User: The target is a hemerythrin-like domain-containing protein from Thioalkalivibrio: MPYLAWSDELDTHIPELDAQHRVMIEHVNRLAAAASSGSSRQIREAMAALADCVRQHFAFEERVLEMIDFAGLEEHRQTHRNILAELDDYRARLETASPAEAEELVDTLGPWVVEHIRHDDVDFGPTVREWLRDAAPPNDPFRQLVGDS
The starting binder is a nanobody: QVQLQESGGGLVQPGGSLRLSCAASGFTLGYDNMSWVRQAPGEGREWVSYISAGRGRTYYADSVKGRFTIARDNVKNTLYLLMDSLKSDDTAVYYCARPKPTLFSGPYDLDFAVWGQGTQVTVSS

Co-folded model of the target and the binder:
């Protein structure tokens, strides 16, 4: 049973971002299941996978924003650096947590991930959607970064 | 715009029951941790109960354990507090609150939370 279910309110209507946000939620759900199992090994593995997923997603966002010359790019990069530093501290705390503490820590992940998705839609969502509307399909920034799928 | 609106308060005799509602708009209730908090006359705010995002784990202050039940209806986007065996000490304004969504927020970390307007509960004979 998933900790978080995807719903349409999470759609940015930017398909590559929506796909990556879904993958991020899948990793959050795997960490929640690992915490419920009580297995320290499963928790460490799931947390490592989530951290890698977040880093890759942030790097992708920054490449897109750089490609479209987004005015808020450097502020967005700084926000990502702060989030990654927070995530490192969270990971360290989770590694030494009791089962009860691990469950409480996992309870913060859902709201935190969803707030990131909501922030993206407010911050750069309109600009990226406008750029995609104006670009021919072979020239859109997601196709250049991820190739034609 | 994120908004919370409580209702269902009123005057009740000791031993009575009430159901409080908190209608949420501007966000999906199931993606956020939610709390009930109360403030009695002349006192500070006291955390009462909490339900976690997603799977809905529930927590209660010792003063209300076994008497109060927090619940969430994701279809109606509404949070509830079912209060049984009410005592005069339960007299307060009751608020629902949405904590700031940080990695380190606990159930009683309500600095910068979004709050409703409150609903008055009065327990008196």
């Amino acid at each position: 049973m998933p900790y978080l279910a995807w719903s349409d309110e999470l759609d940015t209507h930017i398909p590559e971002l929506d796909a990556q946000h879904r993958v991020m939620i899948e990793h959050v759900n795997r960490l929640a299941a690992a915490a419920s199992s009580g297995s320290s090994r499963q928790i460490r593995e799931a947390m490592a996978a989530l951290a890698d997923c977040v880093r890759q997603h942030f790097a992708f966002e920054e490449r897109v924003l750089e490609m479209i010359d987004f005015a808020g790019l450097e502020e967005h990069r700084q926000t990502h650096r702060n989030i990654l530093a927070e995530l490192d501290d969270y990971r360290a705390r989770l590694e030494t947590a009791s089962p009860a503490e691990a469950e409480e820590l996992v309870d913060t992940l859902g709201p935190w991930v969803v707030e990131h998705i909501r922030h993206d839609d407010v911050d750069f969502g309109p600009t990226v959607r406008e750029w995609l509307r104006d670009a021919a399909p072979p020239n859109d920034p997601f196709r250049q970064l991820v190739g034609d799928s | 715009q994120v908004q919370l609106q409580e209702s269902g308060g009123g005057l009740v005799q000791p031993g009575g029951s009430l159901r409080l509602s908190c209608a949420a708009s501007g966000f999906t209730l199931g993606y956020d941790n939610m709390s009930w908090v109360r403030q009695a006359p002349g006192e500070g705010r006291e955390w009462v109960s909490y339900i976690s995002a997603g799977r809905g784990r529930t927590y209660y202050a010792d003063s209300v354990k076994g008497r109060f039940t927090i619940a969430r209806d994701n279809v109606k986007n509404t949070l509830y507090l079912l209060m049984d065996s009410l005592k005069s000490d339960d007299t307060a304004v009751y608020y629902c609150a949405r904590p700031k969504p940080t990695l380190f927020s606990g159930p009683y970390d309500l600095d910068f939370a979004v709050w409703g307007q409150g609903t008055q509960v009065t327990v008196s004979s």
How does it sit on the target?

Advisor: All three binding loops meet a largely helical, acidic surface. In CDR1, Y31 lies against target L4, A5, E9, L10 and V114. In CDR2, R55 and R57 reach target E103 and D107. In CDR3, L103 nestles among target E86, L87, Y90 and W112. Numbering runs sequentially along each chain, not by an antibody scheme. Every structure and outcome here comes from computation, not from measurement.

User: With that design as the baseline, what does P101A do?

Advisor: P101A is computed to be neutral, so the baseline stays. Alanine rests against target P111 and E115 just as this CDR3 proline does, which suggests the ring is dispensable for that contact.

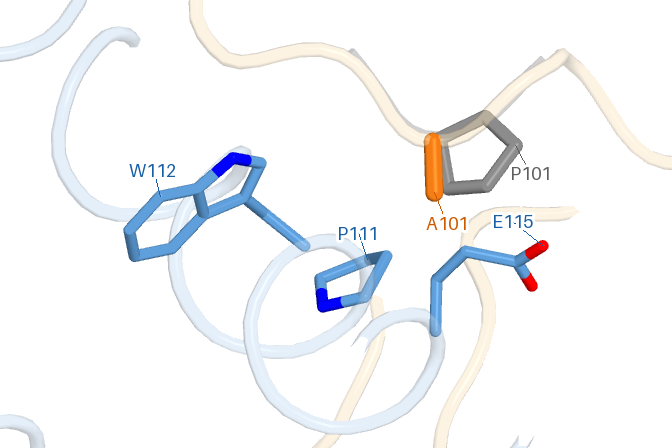
P101A is shown with the old side chain in gray, the new one in orange, and target P111, W112 and E115 in blue. Here and below, any dashes link polar atoms that lie close in one sampled model; the text counts only contacts that most of the models share.

User: What about R57Y+S105T?

Advisor: This variant is a predicted loss and is set aside. In CDR2, tyrosine touches and hydrogen-bonds to target E103, but the arginine's salt bridge to target D107 is gone, and binder R55 loses its bridge to E103. Binder position 105 only grazes target T108 either way. Poorer charge pairing is the likelier cause, though the changes are not separated.

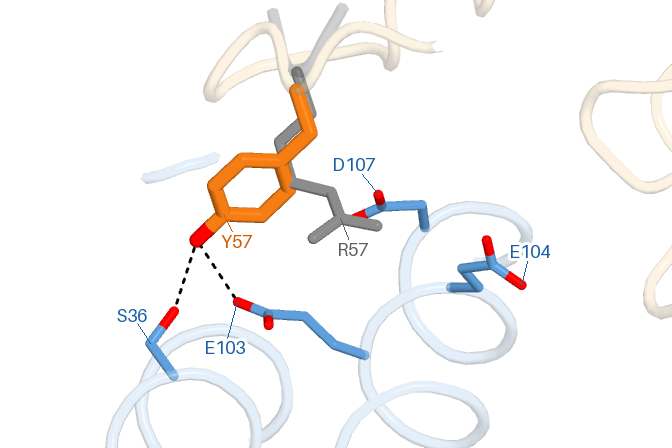
R57Y is shown with target S36, E103, E104 and D107.

User: And R55D?

Advisor: R55D brings a large predicted loss and is dropped. The arginine lies against target Y3 and forms salt bridges with target E103 and D107. The variant cannot be placed reliably, so its contacts are unknown, but an aspartate would plausibly be repelled by those acids.

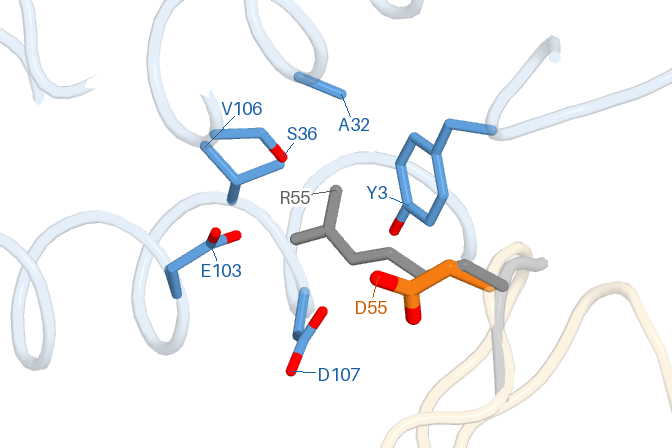
R55D is laid onto the earlier design's pose, near target Y3, E103 and D107.

User: How does Y31P fare?

Advisor: It is computed to be strongly unfavorable, and the tyrosine stays. Besides covering a hydrophobic patch, binder Y31 hydrogen-bonds to target S7 and the backbone of A5 and S7. No dependable binding arrangement emerges with proline, which lacks both the reach and the hydroxyl for that job.

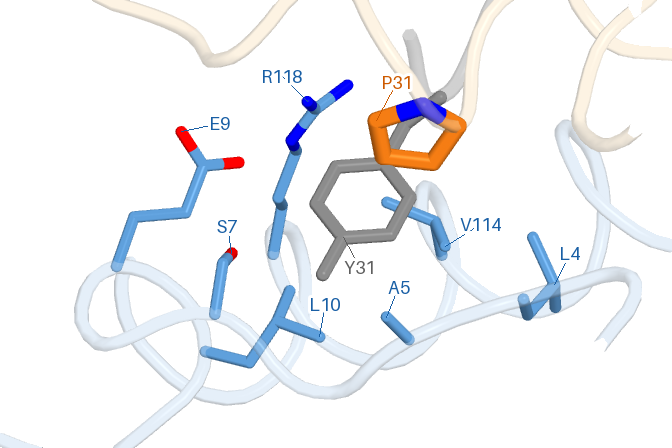
Y31P is shown among target L4, A5, S7, E9, L10 and V114.

User: What happens with F104R?

Advisor: F104R is a predicted gain and becomes the baseline. The CDR3 phenylalanine leans on target D89, Y90 and R93. Arginine instead forms a salt bridge with D89, despite the nearby positive charge of R93, and the backbone hydrogen bond of binder L103 moves from target T108 to R93. This charged edge may suit a polar side chain better than a hydrophobic ring.

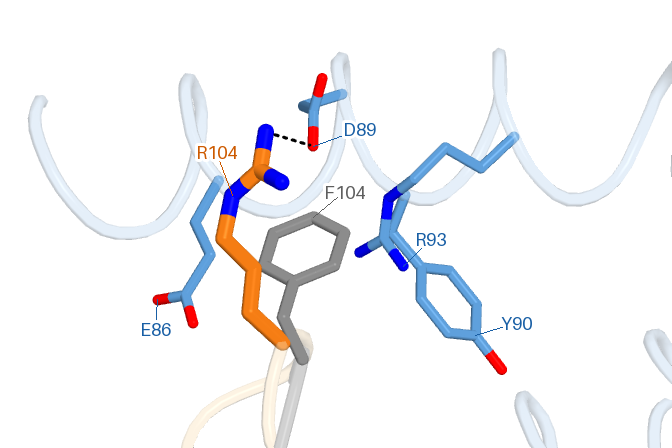
F104R is shown beside target E86, D89, Y90 and R93.

User: What does Y31P+R104K do from there?

Advisor: The pair gives a large predicted loss and is not kept. Proline retains only the contact with target V114, giving up the tyrosine's hydrogen bonds, and binder T28 loses a hydrogen bond to target E9. Lysine merely brushes target R93, with no bridge to D89. Since Y31P is damaging alone, it probably accounts for much of this.

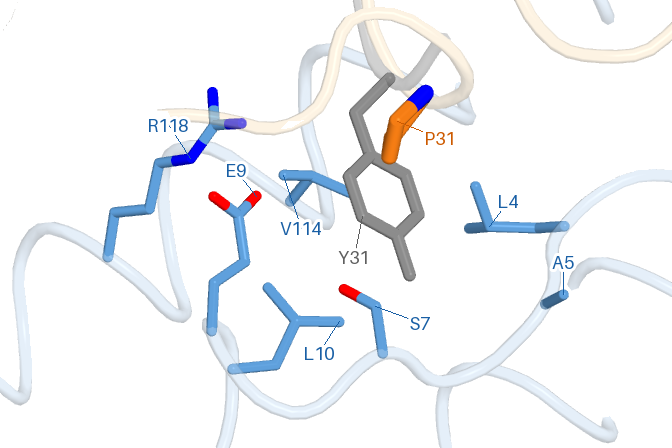
Y31P is shown with target A5, S7, E9, L10 and V114.

User: And P101K+L103Q?

Advisor: This is computed to be highly unfavorable, leaving the baseline in place. Binder P101 normally meets target P111 and E115, while L103 fills a pocket lined by target L87, Y90, L109 and W112. The variant's placement is too uncertain to read contacts from. A polar glutamine may suit that hydrophobic pocket poorly, but the long lysine could also contribute.

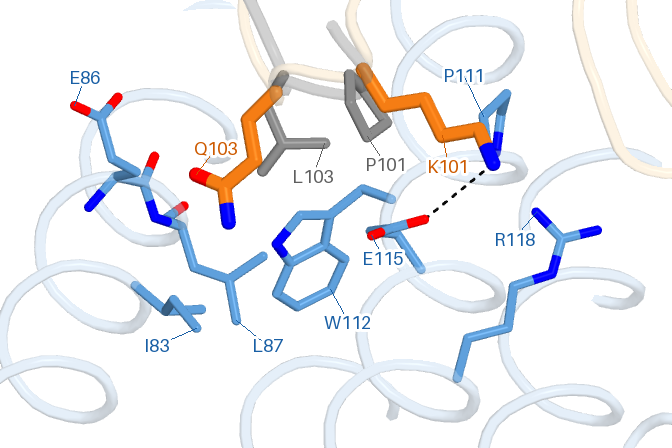
P101K+L103Q is shown with target E86, L87, P111, W112 and E115.

User: How about D32Y+P101A?

Advisor: A predicted gain follows, and both changes join the baseline. In CDR1, position 32 trades a salt bridge with target R118 for packing against target P111, V114 and E115, plus a hydrogen bond to E115. Alanine preserves the proline's contacts, and the backbone of binder G26 picks up a hydrogen bond to R118. P101A alone is neutral on the starting design, so the tyrosine's broader contact is the likelier source.

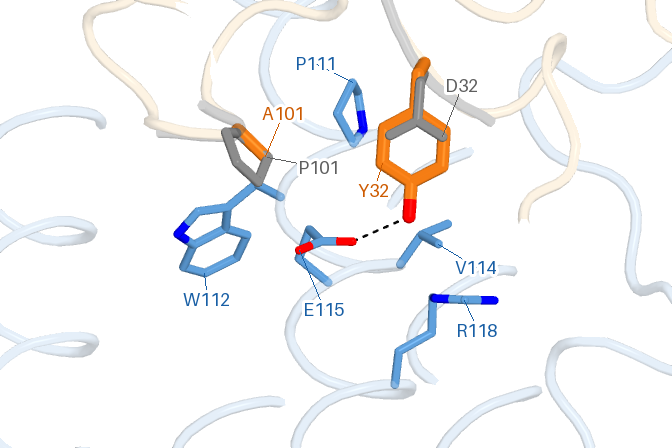
D32Y+P101A is shown with target P111, W112, V114, E115 and R118.

User: What comes of N33S+T102P?

Advisor: The predicted loss is large, and neither change is kept. In CDR1, serine loses the asparagine's hydrogen bond to the backbone of target D107. Binder position 102 hardly reaches target E86 and T108 before or after, so contacts explain little of the size. Proline might restrict the CDR3 backbone next to L103.

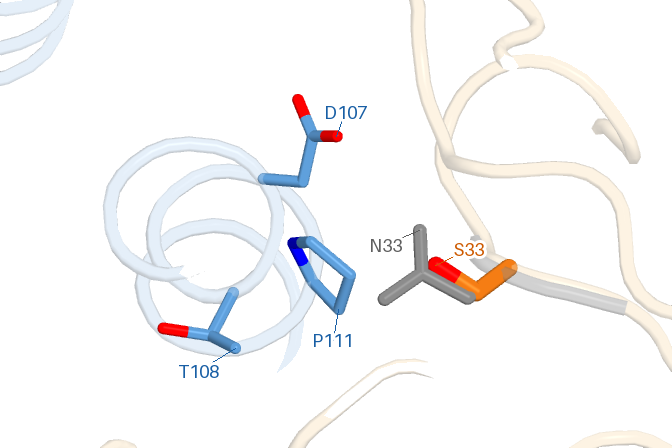
N33S is shown near target D107, T108 and P111.

User: And N33Y+R104H?

Advisor: The prediction is essentially unchanged, as is the baseline. Tyrosine replaces the backbone hydrogen bond with packing against target D107, T108 and P111, and binder Y50 gains a hydrogen bond to D107. Histidine gives up the salt bridge to target D89, and some CDR1 contacts fall away. These shifts may offset one another, or each may matter little.

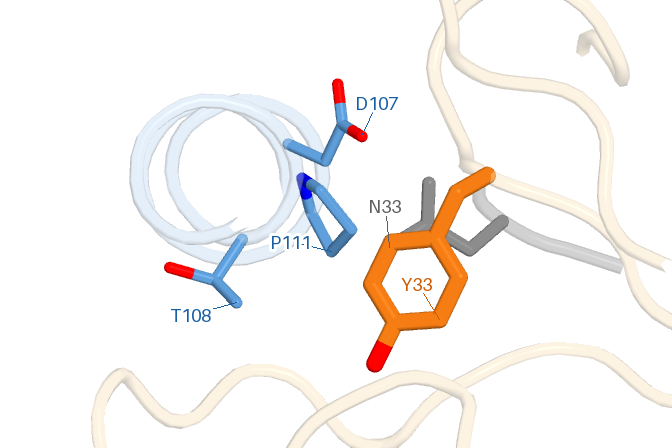
N33Y is shown near target D107, T108 and P111.

User: What does R55K do?

Advisor: It is computed to make little difference, so arginine stays. Lysine loses the contact with target Y3 and the salt bridges to target E103 and D107, hydrogen-bonding to target S36 instead, while binder Y59 gains a hydrogen bond to target E104. Set beside R55D, this suggests that a compatible charge matters more than those particular bridges.

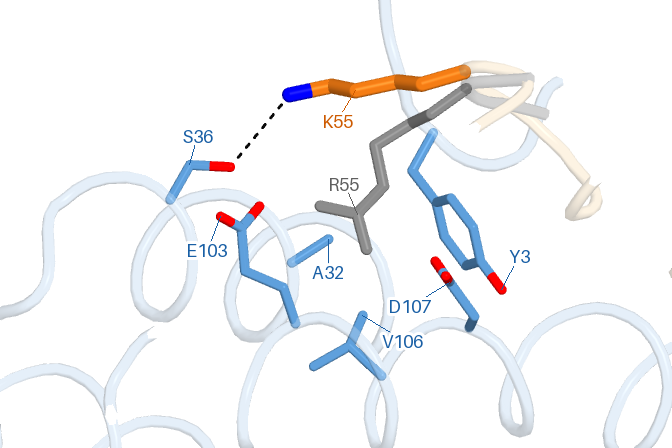
R55K is shown with target Y3, S36, E103 and D107.

User: What about T102P+R104H?

Advisor: This variant shows a large predicted loss and is discarded. Proline makes no lasting target contact, and histidine swaps the bridge to target D89 for a hydrogen bond to target R93. Between them, binder L103 loses its backbone hydrogen bond to target E86 and its contact with target L109. Both variants containing T102P fare badly, whereas R104H also appears in a neutral one, so suspicion falls on the proline, though it is never tried alone.

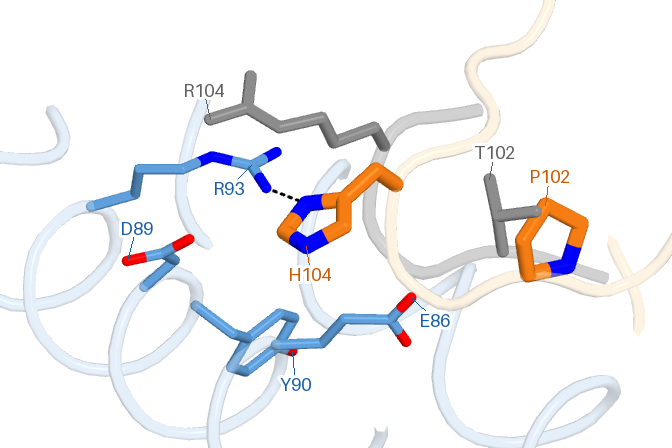
T102P+R104H is shown with target E86, D89, Y90 and R93.

User: How does F27A+R57L fare?

Advisor: It is computed to be unfavorable, and the baseline holds. Binder position 27 only skims target E9 and R118 with either side chain. At 57, leucine forfeits the salt bridges to target E103 and D107 and the hydrogen bond to the E103 backbone. A nonpolar group probably suits these acids poorly, although removing F27 could also affect the shape of CDR1.

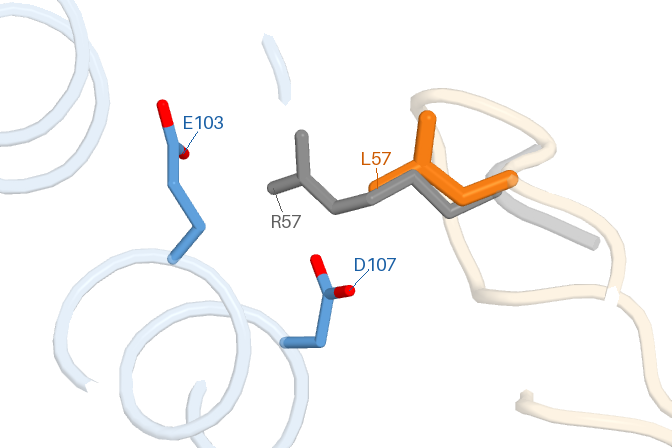
R57L is shown beside target E103 and D107.

User: And T28R+R57H?

Advisor: The predicted result is about level, so neither change is carried forward. In CDR1, T28 hydrogen-bonds to target E9, whereas arginine forms salt bridges with target D8 and E9 and a hydrogen bond with S7. Histidine at 57 loses the salt bridges but hydrogen-bonds to target D107. That polar link may suffice, or the new CDR1 contacts may compensate.

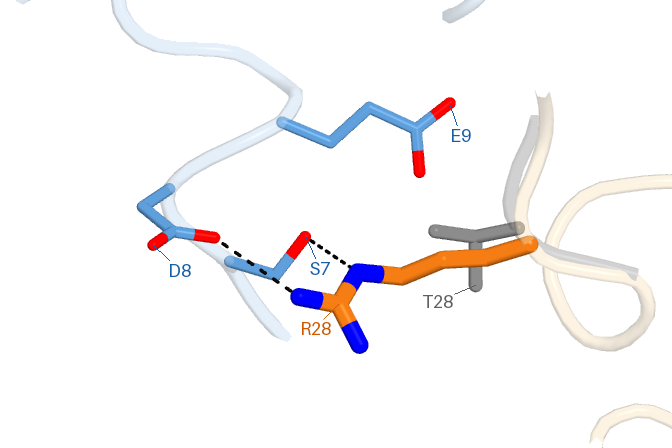
T28R is shown beside target S7, D8 and E9.

User: What happens with P99K+G106R?

Advisor: P99K+G106R is computed to be favorable and becomes the baseline. Neither CDR3 position touches the target consistently before or after, so contacts do not explain it. Extra positive charge may complement the acidic target, or replacing proline and glycine may alter the loop's preferred shape. Neither change can be credited individually.

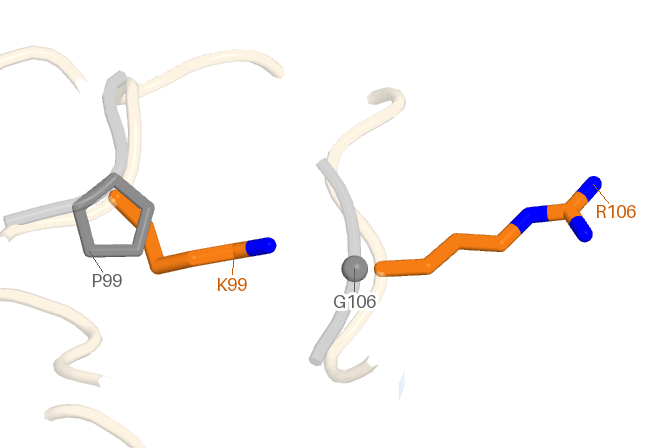
P99K+G106R is shown with no target residue close enough to draw.

User: What about Y31N+L103I?

Advisor: That is a predicted loss, and it is left behind. Asparagine hydrogen-bonds to target E9 and touches V114, but loses the tyrosine's hold on target L4, A5, S7 and L10. Isoleucine keeps most of the leucine's pocket, yet lacks the contact with target L109 and the backbone hydrogen bonds to target E86 and R93. A looser fit at either site could be responsible.

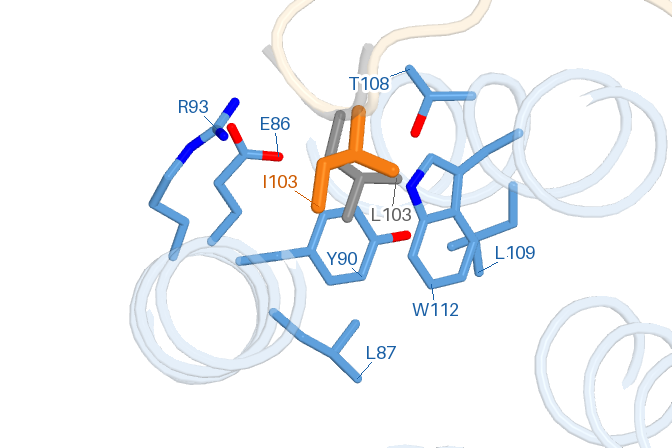
L103I is shown among target E86, L87, Y90, R93, L109 and W112.

User: And R104N?

Advisor: R104N is neutral in the prediction, so arginine remains. Asparagine only brushes target E86 and R93, and the salt bridge to target D89 disappears at no evident cost. The gain from F104R may therefore owe more to replacing phenylalanine with a polar residue than to the bridge itself.

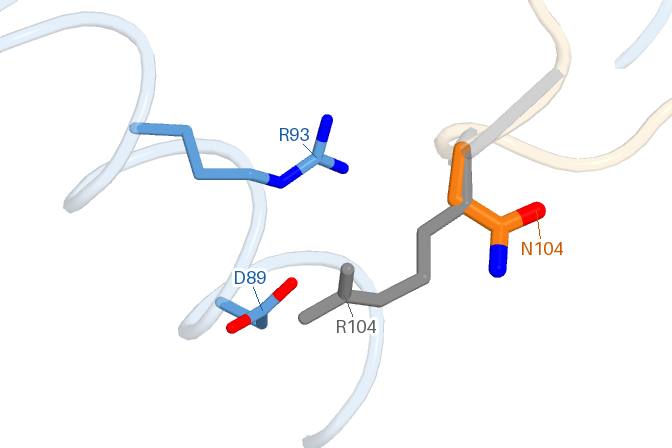
R104N is shown beside target D89 and R93.

User: Which design comes out best overall?

Advisor: It carries D32Y+P99K+P101A+F104R+G106R, a large predicted gain over the start, with a confidently modelled interface. Its sequence is: QVQLQESGGGLVQPGGSLRLSCAASGFTLGYYNMSWVRQAPGEGREWVSYISAGRGRTYYADSVKGRFTIARDNVKNTLYLLMDSLKSDDTAVYYCARKKATLRSRPYDLDFAVWGQGTQVTVSS

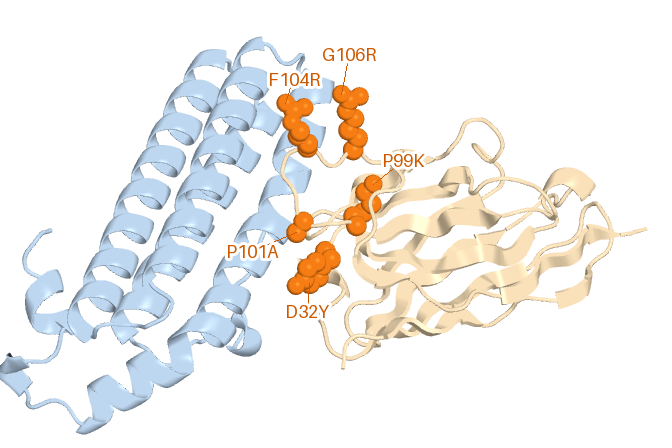
The whole final complex is shown with the target in pale blue, the binder in pale orange, and side chains that differ from the start as orange spheres.

User: So what does this target want from a binder?

Advisor: The predictions favor well-fitted anchors at binder positions 31 and 103. Tyrosine at 31 combines packing against target L4, L10 and V114 with hydrogen bonds around A5 and S7. Leucine at 103 fills the pocket formed by target L87, Y90, L109 and W112, although its replacements appear only in paired changes. Between these sites, a tyrosine at binder 32 facing target E115 seems to help, and compact alanine or proline serves at binder 101.

Opposite target E103 and D107, the predictions favor arginine or lysine at binder 55, and at 57 a side chain that keeps a polar link to D107. Binder 104 does better with arginine than phenylalanine, and asparagine does about as well. Lysine at 99 and arginine at 106 are favorable together without steady target contact.

The predictions argue against an acid at binder 55 and proline at 31. Less directly, from paired changes, they also discourage proline at 102, leucine or tyrosine at 57, asparagine at 31, and glutamine or isoleucine at 103.